Mutations in a nanobody directed at an ABM domain-containing protein from Dermatophilaceae

Target sequence: MTSFYAEFTAAAGREDDCARLVADYTQATRAEEGCVVFEPYVERDRPRRYFIYEVYEDDQAFADHVASPHGVQFNEQLGDVIEEDASRLKFLDRPPLND

Starting nanobody sequence: QVQLQESGGGLVQAGGSLRLSCAASERLDVRYFTGWFRQAPGREREFLAQISSLPGLTYYAESVKDRTTISRDNAKNTVYLEMNNLNADDTGIYFCAAGPGVGARKAESYDYWGQGTQVTVSS

Co-folded model of the target and the binder:
Amino acid sequence: MTSFYAEFTAAAGREDDCARLVADYTQATRAEEGCVVFEPYVERDRPRRYFIYEVYEDDQAFADHVASPHGVQFNEQLGDVIEEDASRLKFLDRPPLND
Amino acid sequence: QVQLQESGGGLVQAGGSLRLSCAASERLDVRYFTGWFRQAPGREREFLAQISSLPGLTYYAESVKDRTTISRDNAKNTVYLEMNNLNADDTGIYFCAAGPGVGARKAESYDYWGQGTQVTVSS
């Protein structure tokens, strides 16, 4: 499993454009065979601040996702509607639980 | 820690080509996107290209995309930059960098940096 979250902030005045990009990206990404989880959120007290939790079957499934037509399109268009240069990915490991 | 080392710089004739290498001290997995930047004296670092850790995804700066190729050799943990039809404006220090931003174009988005390799284009 390849797990991470992505973070970015919709630019002021571009909230609807950003939401549209995320909605389309969500639909296309969830249709990928290798996508296990794709769950976008916004912060309750900062609704322009996105947090997307993502899980792919393995590193190859993640690479295929990033290189997909919808992945390329999203990442090319995202920079125009967010405050940051690009989304920032933070990769996660599962901590030891209930062993 | 990831350590990056550029090589392949030097003196090149105008109209010629360069091929630079960026060797990583350890395998860069899917967490990292490798970019090339350059810096002329007194200027900010300029984004040239980015490649994913697996083959198939590249991003290029519009100003150089018609004459630039970024590639990788996974067996050698090495990323390459080729640039053709060089001119004096291509003179500068070329840096490789690694960071977690897909298609990131700004130096601040990259966490690890090489020391740079000088390229000087003469007429």
């Amino acid at each position: 499993m390849t797990s991470f979250y992505a973070e970015f902030t919709a630019a002021a005045g571009r909230e609807d454009d950003c939401a549209r990009l995320v909605a389309d990206y969500t639909q296309a990404t969830r249709a990928e065979e290798g996508c296990v989880v794709f769950e976008p959120y916004v912060e309750r007290d900062r609704p322009r601040r996105y947090f997307i939790y993502e899980v792919y079957e393995d590193d190859q499934a993640f690479a295929d996702h990033v290189a997909s037509p919808h992945g390329v399109q999203f990442n090319e268009q995202l920079g125009d509607v967010i405050e940051e240069d690009a989304s920032r990915l933070k990769f996660l490991d599962r901590p030891p639980l209930n062993d | 820690q990831v350590q990056l080392q550029e090589s392949g710089g030097g003196l090149v004739q105008a109209g010629g080509s360069l091929r630079l290498s960026c060797a990583a001290s350890e395998r860069l997995d899917v967490r990292y996107f490798t970019g090339w930047f350059r810096q002329a004296p007194g200027r900010e670092r300029e984004f040239l290209a980015q490649i994913s850790s697996l083959p198939g995804l590249t991003y290029y700066a519009e100003s150089v995309k018609d004459r630039t190729t970024i590639s990788r050799d996974n067996a050698k943990n090495t990323v390459y930059l080729e640039m053709n039809n060089l001119n004096a404006d291509d003179t500068g220090i070329y840096f490789c960098a690694a960071g977690p931003g897909v298609g990131a174009r700004k130096a601040e988005s990259y966490d690890y940096w090489g020391q740079g390799t000088q390229v000087t284009v003469s007429s």

The site comprised a helical surface of the target (Asp59 to Glu76), a loop (Asp85 to Ser87) and the strand following it (Arg88 to Phe91). In the starting binder, CDR1 and CDR2 lay mainly against the helical surface, while CDR3 contacted target Asn75, Asp85 and Arg88. Residues are numbered sequentially along each chain, not by an antibody scheme. All structures and outcomes were computed, and none was measured in an assay. Each variant was made from, and compared with, the best design up to that point, termed the reference.

(1) Once P100N/G103N was in CDR3, predicted affinity was much higher. Binder Pro100 had rested against target Arg88, whereas Asn100 packed on target Leu89 and hydrogen-bonded to its backbone through both main chain and side chain. Proline lacks a backbone NH, so its replacement plausibly allowed pairing with the target strand. Binder Asn103 added a hydrogen bond to the backbone of target Asn75, where glycine had made no stable contact. Their contributions were not separated, and both mutations entered the reference.

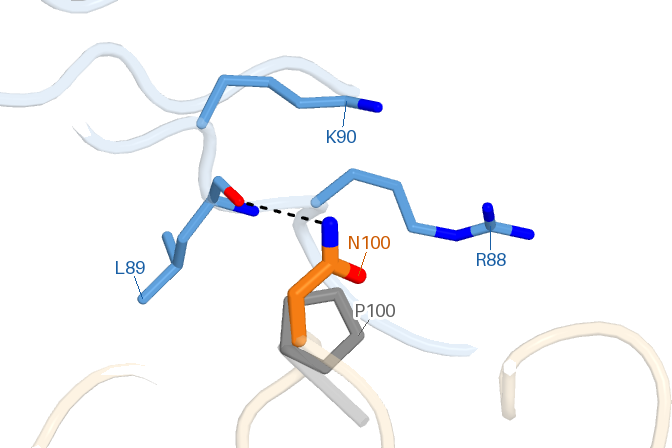
P100N beside target Arg88, Leu89 and Lys90, with the old side chain gray, the new one orange and target residues blue. These views use one predicted model apiece and draw its polar contacts as dashes; the discussion ignores those that don't recur across predictions.

(2) The N103D/S109T change greatly hurt predicted binding, and no reliable complex was obtained. Aspartate cannot donate the hydrogen bond that binder Asn103 made to target Asn75. Threonine kept a hydroxyl, but its methyl group may have disturbed the bonds from binder Ser109 to target Asp85 and Arg88.

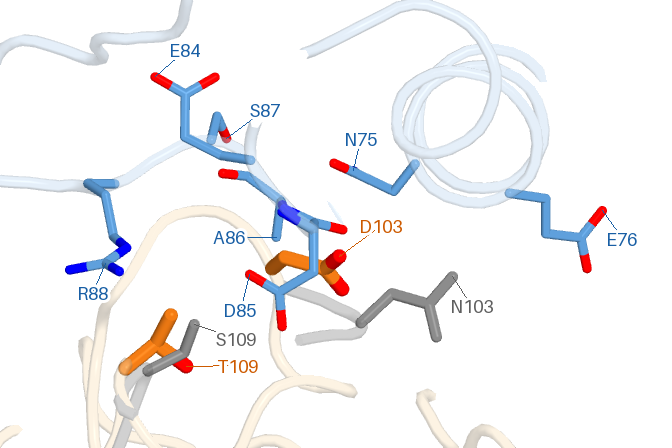
N103D/S109T, overlaid on the earlier pose, near target Asn75, Asp85 and Arg88.

(3) The binder carrying R31I/L54F underperformed the reference in modelled binding. In CDR1, Ile31 packed against target Phe91 as arginine had. In CDR2, Phe54 retained leucine's contact with target Ala63 and also reached Gln60. These contacts did not explain the decline.

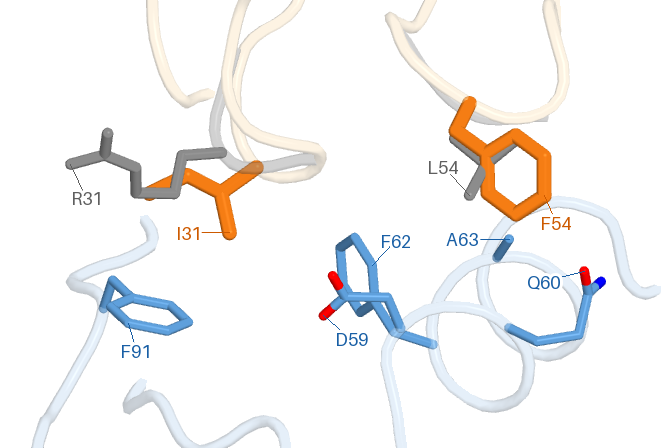
R31I/L54F with target Gln60, Ala63 and Phe91.

(4) With L57T/V102T in place, expected affinity was far lower and the binding mode was uncertain. Binder Leu57 had covered target Val66 and Val72, and binder Val102 had lain against target Asn75. Each threonine put a hydroxyl into a contact made by a nonpolar side chain, probably at a cost in desolvation.

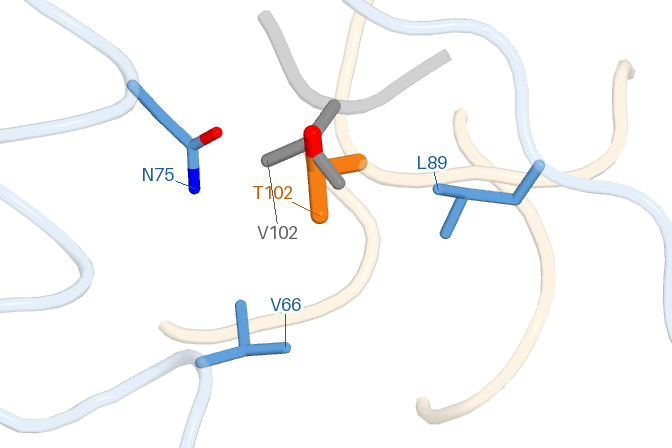
V102T among target Val66, Asn75 and Leu89.

(5) The L54I/P55I change in CDR2 was predicted to weaken binding substantially. Binder Ile55 added target Ala67 to proline's contact with Ala63, but Ile54 lost its hold on Ala63. Binder Asn100 also lost its packing and side-chain bond to target Leu89, suggesting that the disturbance extended to CDR3.

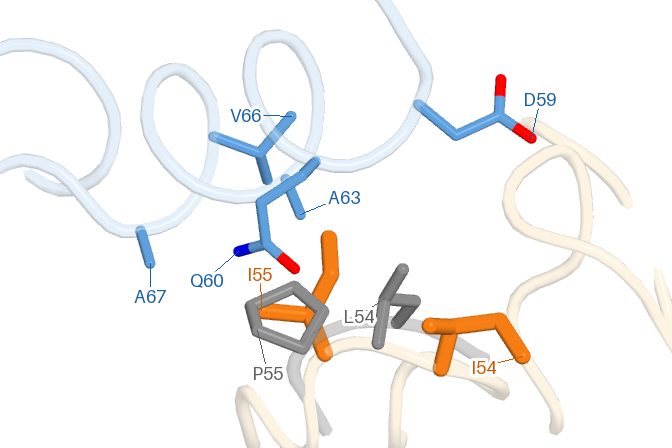
L54I/P55I facing target Ala63, Val66 and Ala67.

(6) The Y59L/N103T variant fell far short of the reference in computed binding and could not be placed with confidence. Binder Tyr59, in CDR2, had only grazed target Val72, Asn75 and Glu76. Threonine at binder position 103 was perhaps too short to reproduce asparagine's bond to the Asn75 backbone.

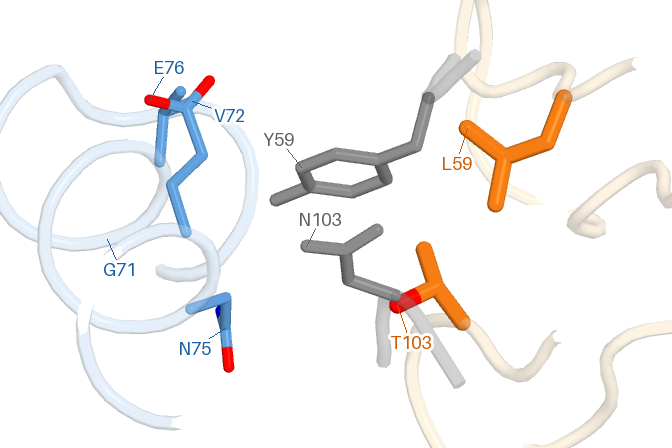
Y59L/N103T near target Val72, Asn75 and Glu76.

(7) After L57V/V102Q was introduced, predicted affinity dropped sharply, with no dependable pose. Valine shortened the binder side chain that had covered target Val66 and Val72. Glutamine, like threonine before it, made binder position 102 polar, consistent with a preference for nonpolar packing against target Asn75.

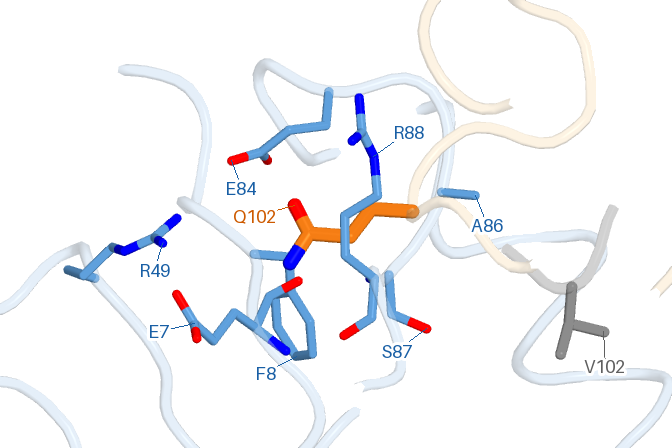
V102Q, overlaid on the earlier pose, with target Ala86, Ser87 and Arg88.

(8) The Y59V/G101T change was roughly neutral for predicted binding. Binder Val59 gave up tyrosine's marginal contacts, while Thr101 in CDR3 packed on target Ala86, which glycine had only brushed. Binder Phe33 gained contacts with target Phe62 and Val66, but CDR2 slipped from Val72 and binder Asn100 lost its side-chain bond to Leu89. Gains and losses apparently balanced, and neither mutation was kept.

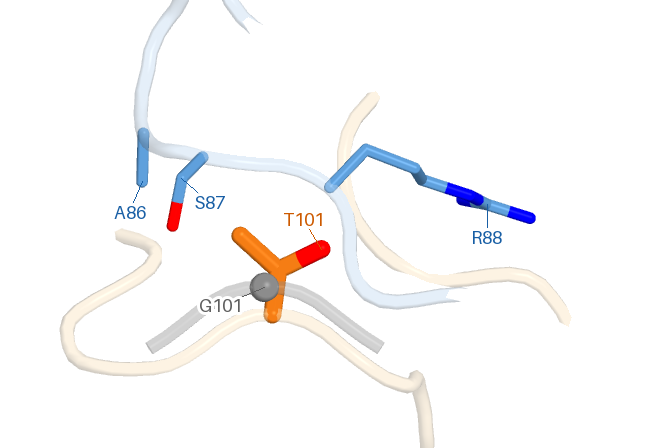
G101T beside target Ala86, Ser87 and Arg88.

(9) The binder with N100Y/S109D was predicted to bind much more poorly than the reference, and its position on the target was unresolved. Tyrosine replaced the compact amide that had bonded to the backbone of target Leu89. Binder Asp109 would have faced target Asp85, so charge repulsion may have contributed.

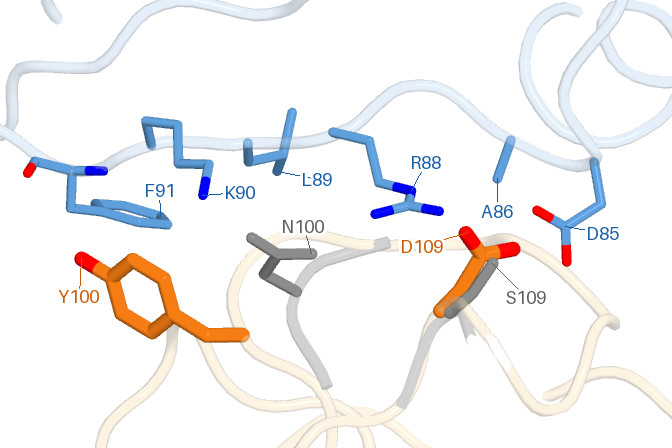
N100Y/S109D, overlaid on the earlier pose, near target Asp85, Arg88 and Leu89.

(10) Once P55M/N100M was present, modelled affinity was far lower and no credible complex emerged. Binder Met100 could not supply asparagine's side-chain bond to target Leu89. Losing binder Pro55, which had rested on target Ala63, may also have loosened the CDR2 turn.

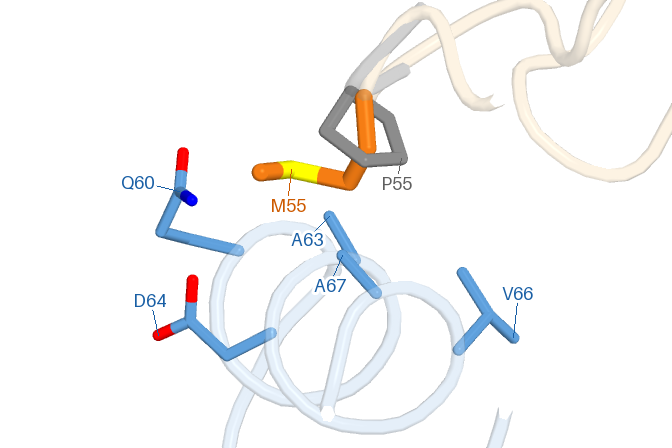
P55M, overlaid on the earlier pose, facing target Ala63, Val66 and Ala67.

(11) The L54F/S109K change severely impaired predicted binding and left the pose in doubt. Phenylalanine enlarged the binder side chain at target Ala63, although it had been accommodated there in variant 3. Lysine might have complemented target Asp85, but it was much longer than binder Ser109 and brought a positive charge near target Arg88.

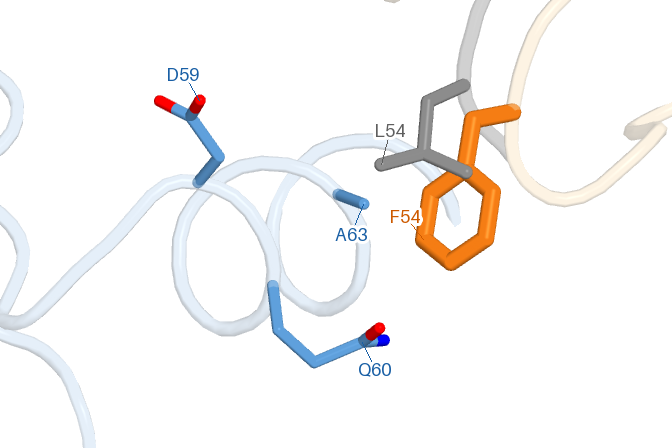
L54F next to target Asp59, Gln60 and Ala63.

(12) The P55F/L57F variant trailed the reference by a wide margin in computed binding, without a trustworthy pose. The original binder residues had fitted against target Ala63, Val66 and Val72. Two aromatic rings were possibly too bulky for this part of the helical surface.

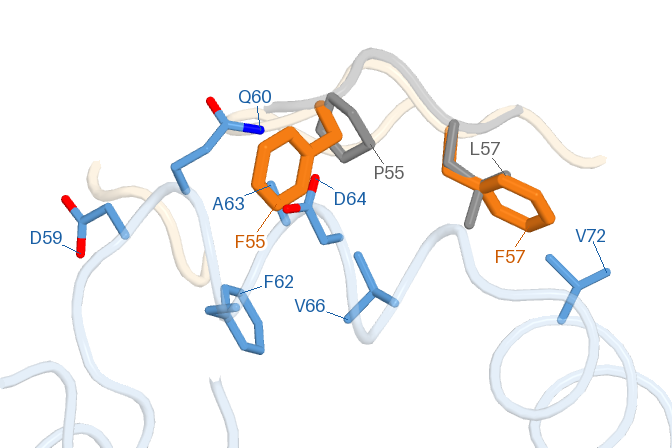
P55F/L57F, overlaid on the earlier pose, with target Ala63, Val66 and Val72.

(13) With R31W/Y59N in the sequence, expected affinity was much reduced. Binder Trp31 still packed against target Phe91, while Asn59 made no lasting contact. Binder Asn100 lost its main-chain bond and packing with target Leu89, so the large indole may have displaced CDR3 from the strand.

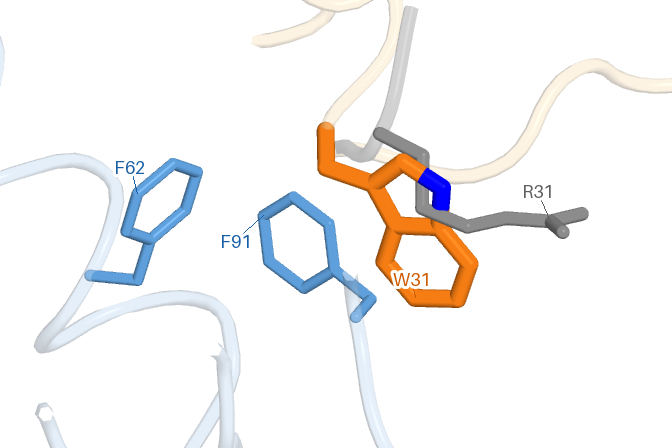
R31W beside target Phe62 and Phe91.

(14) The L54F/L57V change helped predicted binding. Binder Phe54 packed on target Gln60 in place of Ala63, and Val57 kept target Val66 while exchanging Val72 for Ala67. Binder Val102 gained a main-chain hydrogen bond with target Ser87, suggesting that a reseated CDR2 let CDR3 settle closer. Both mutations had appeared in weaker variants, which implicated their partners there (R31I, V102Q and S109K) or a need for each other. Both were carried into the new reference.

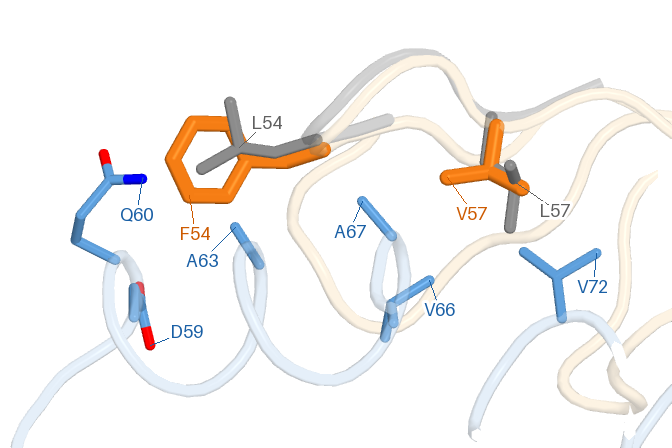
L54F/L57V against target Gln60, Ala63, Val66 and Ala67.

(15) The binder carrying V30T/Y59I performed far below the new reference in modelled binding and had no well-defined pose. Threonine put a hydroxyl where binder Val30, in CDR1, had packed on target Asp59 and Phe62. Binder Tyr59 had by now settled against target Asn75 and Glu76, so its ring may have mattered more than in variant 8.

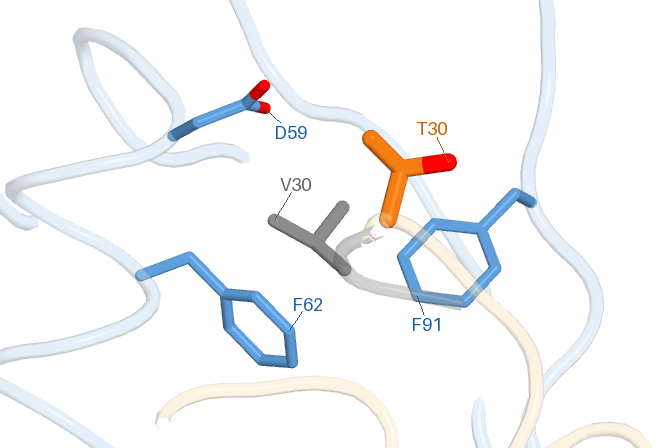
V30T near target Asp59, Phe62 and Phe91.

(16) Once R31F/R105N was incorporated, predicted affinity fell steeply and the complex was unreliable. Binder Arg31 had packed on target Phe91. Binder Arg105, in CDR3, had bonded to target Asp85 through its main chain, which asparagine could in principle also do. Removing two positive charges may have reduced attraction to this acidic target.

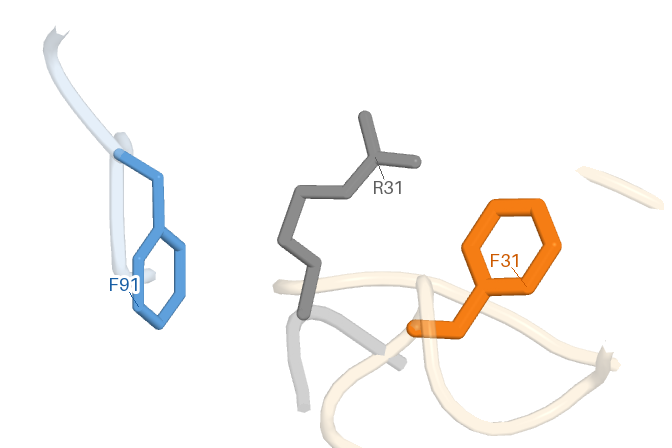
R31F, overlaid on the earlier pose, beside target Phe91.

(17) The P55Y/N100T change was strongly detrimental to computed binding. Binder Tyr55 kept proline's contacts with target Ala63 and Ala67. Thr100, however, only skimmed the strand, where binder Asn100 had packed on and hydrogen-bonded to both Arg88 and Leu89. That loss was the likelier cause.

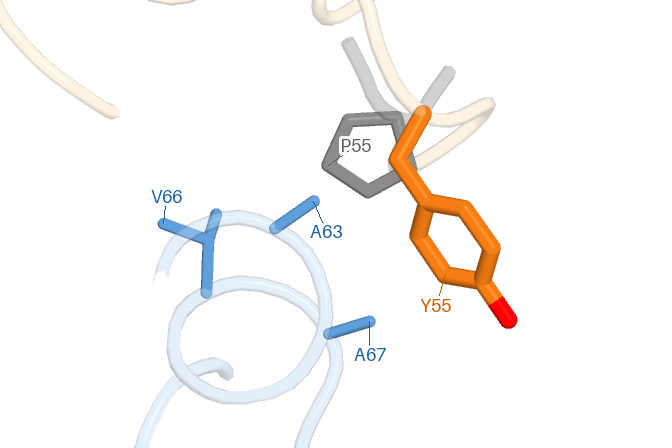
P55Y facing target Ala63, Val66 and Ala67.

(18) The F33Y/A104L variant was predicted to bind far less well than the reference. In CDR1, Phe33 had packed on target Leu89, whereas Tyr33 merely brushed Val66. In CDR3, Leu104 stayed as peripheral to target Asp85 and Ala86 as alanine had been. Binder Asn100 lost its Arg88 contacts and main-chain bond to Leu89, perhaps because the added bulk shifted the loop.

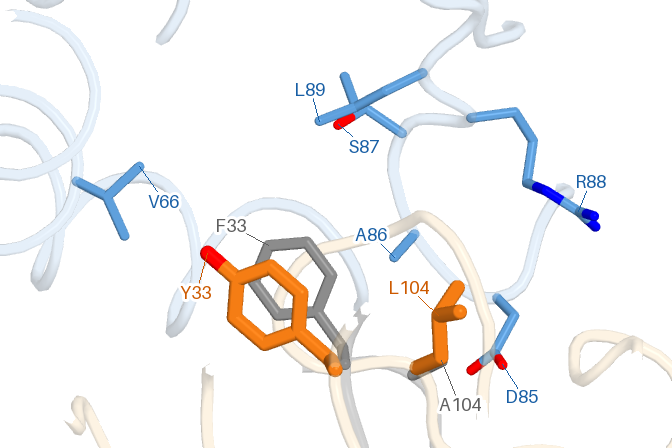
F33Y/A104L with target Val66, Asp85, Ala86 and Leu89.

(19) With V30I/G101S in place, predicted affinity was higher. Binder Ile30 retained target Asp59 and Phe62 and extended to Phe91. Binder Ser101 hydrogen-bonded to the backbone of target Ser87, which glycine had only approached. Binder Phe33 and Phe54 gained packing on target Val66, and Phe54 also on Phe62, although Pro55 left target Ala63 and Asn100 left target Arg88. Both mutations were retained, with their individual effects unresolved.

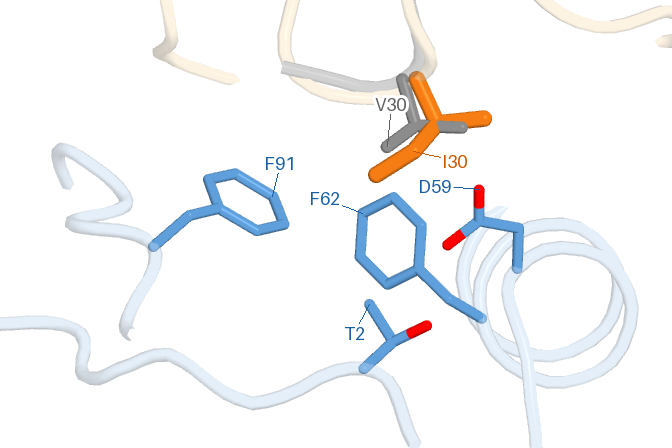
V30I among target Thr2, Asp59, Phe62 and Phe91.

Variant 19 was the best design overall. It carried V30I/L54F/L57V/P100N/G101S/G103N, had a confidently modelled interface and was predicted to bind far better than the starting nanobody.

Final sequence: QVQLQESGGGLVQAGGSLRLSCAASERLDIRYFTGWFRQAPGREREFLAQISSFPGVTYYAESVKDRTTISRDNAKNTVYLEMNNLNADDTGIYFCAAGNSVNARKAESYDYWGQGTQVTVSS

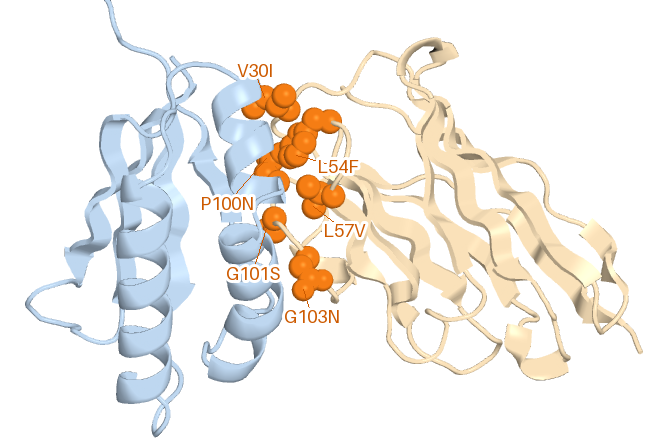
The final complex, with the target pale blue, the binder pale orange and side chains differing from the start as orange spheres.

The predictions favored a binder that hydrogen-bonded to the target's backbone through small polar CDR3 residues: Asn100 at Leu89, Ser101 at Ser87 and Asn103 at Asn75. Target Asp85 and Arg88 were held by the main chain of binder Arg105 and Lys106, the small Ser109 and a salt bridge from binder Asp111 to Arg88. The nonpolar surface formed by target Phe62, Ala63, Val66, Ala67 and Phe91 was best matched by closely fitting hydrophobic residues, namely binder Ile30, Phe33, Phe54, Val57 and Val102.

Because mutations were made in pairs, the liabilities remained inferences. The predictions disfavored polar side chains at binder positions 30, 57 and 102, and every tested replacement of Arg31, Pro55, Asn100, Asn103 or Ser109. Above all, they argued against changes that pulled binder Asn100 away from target Leu89.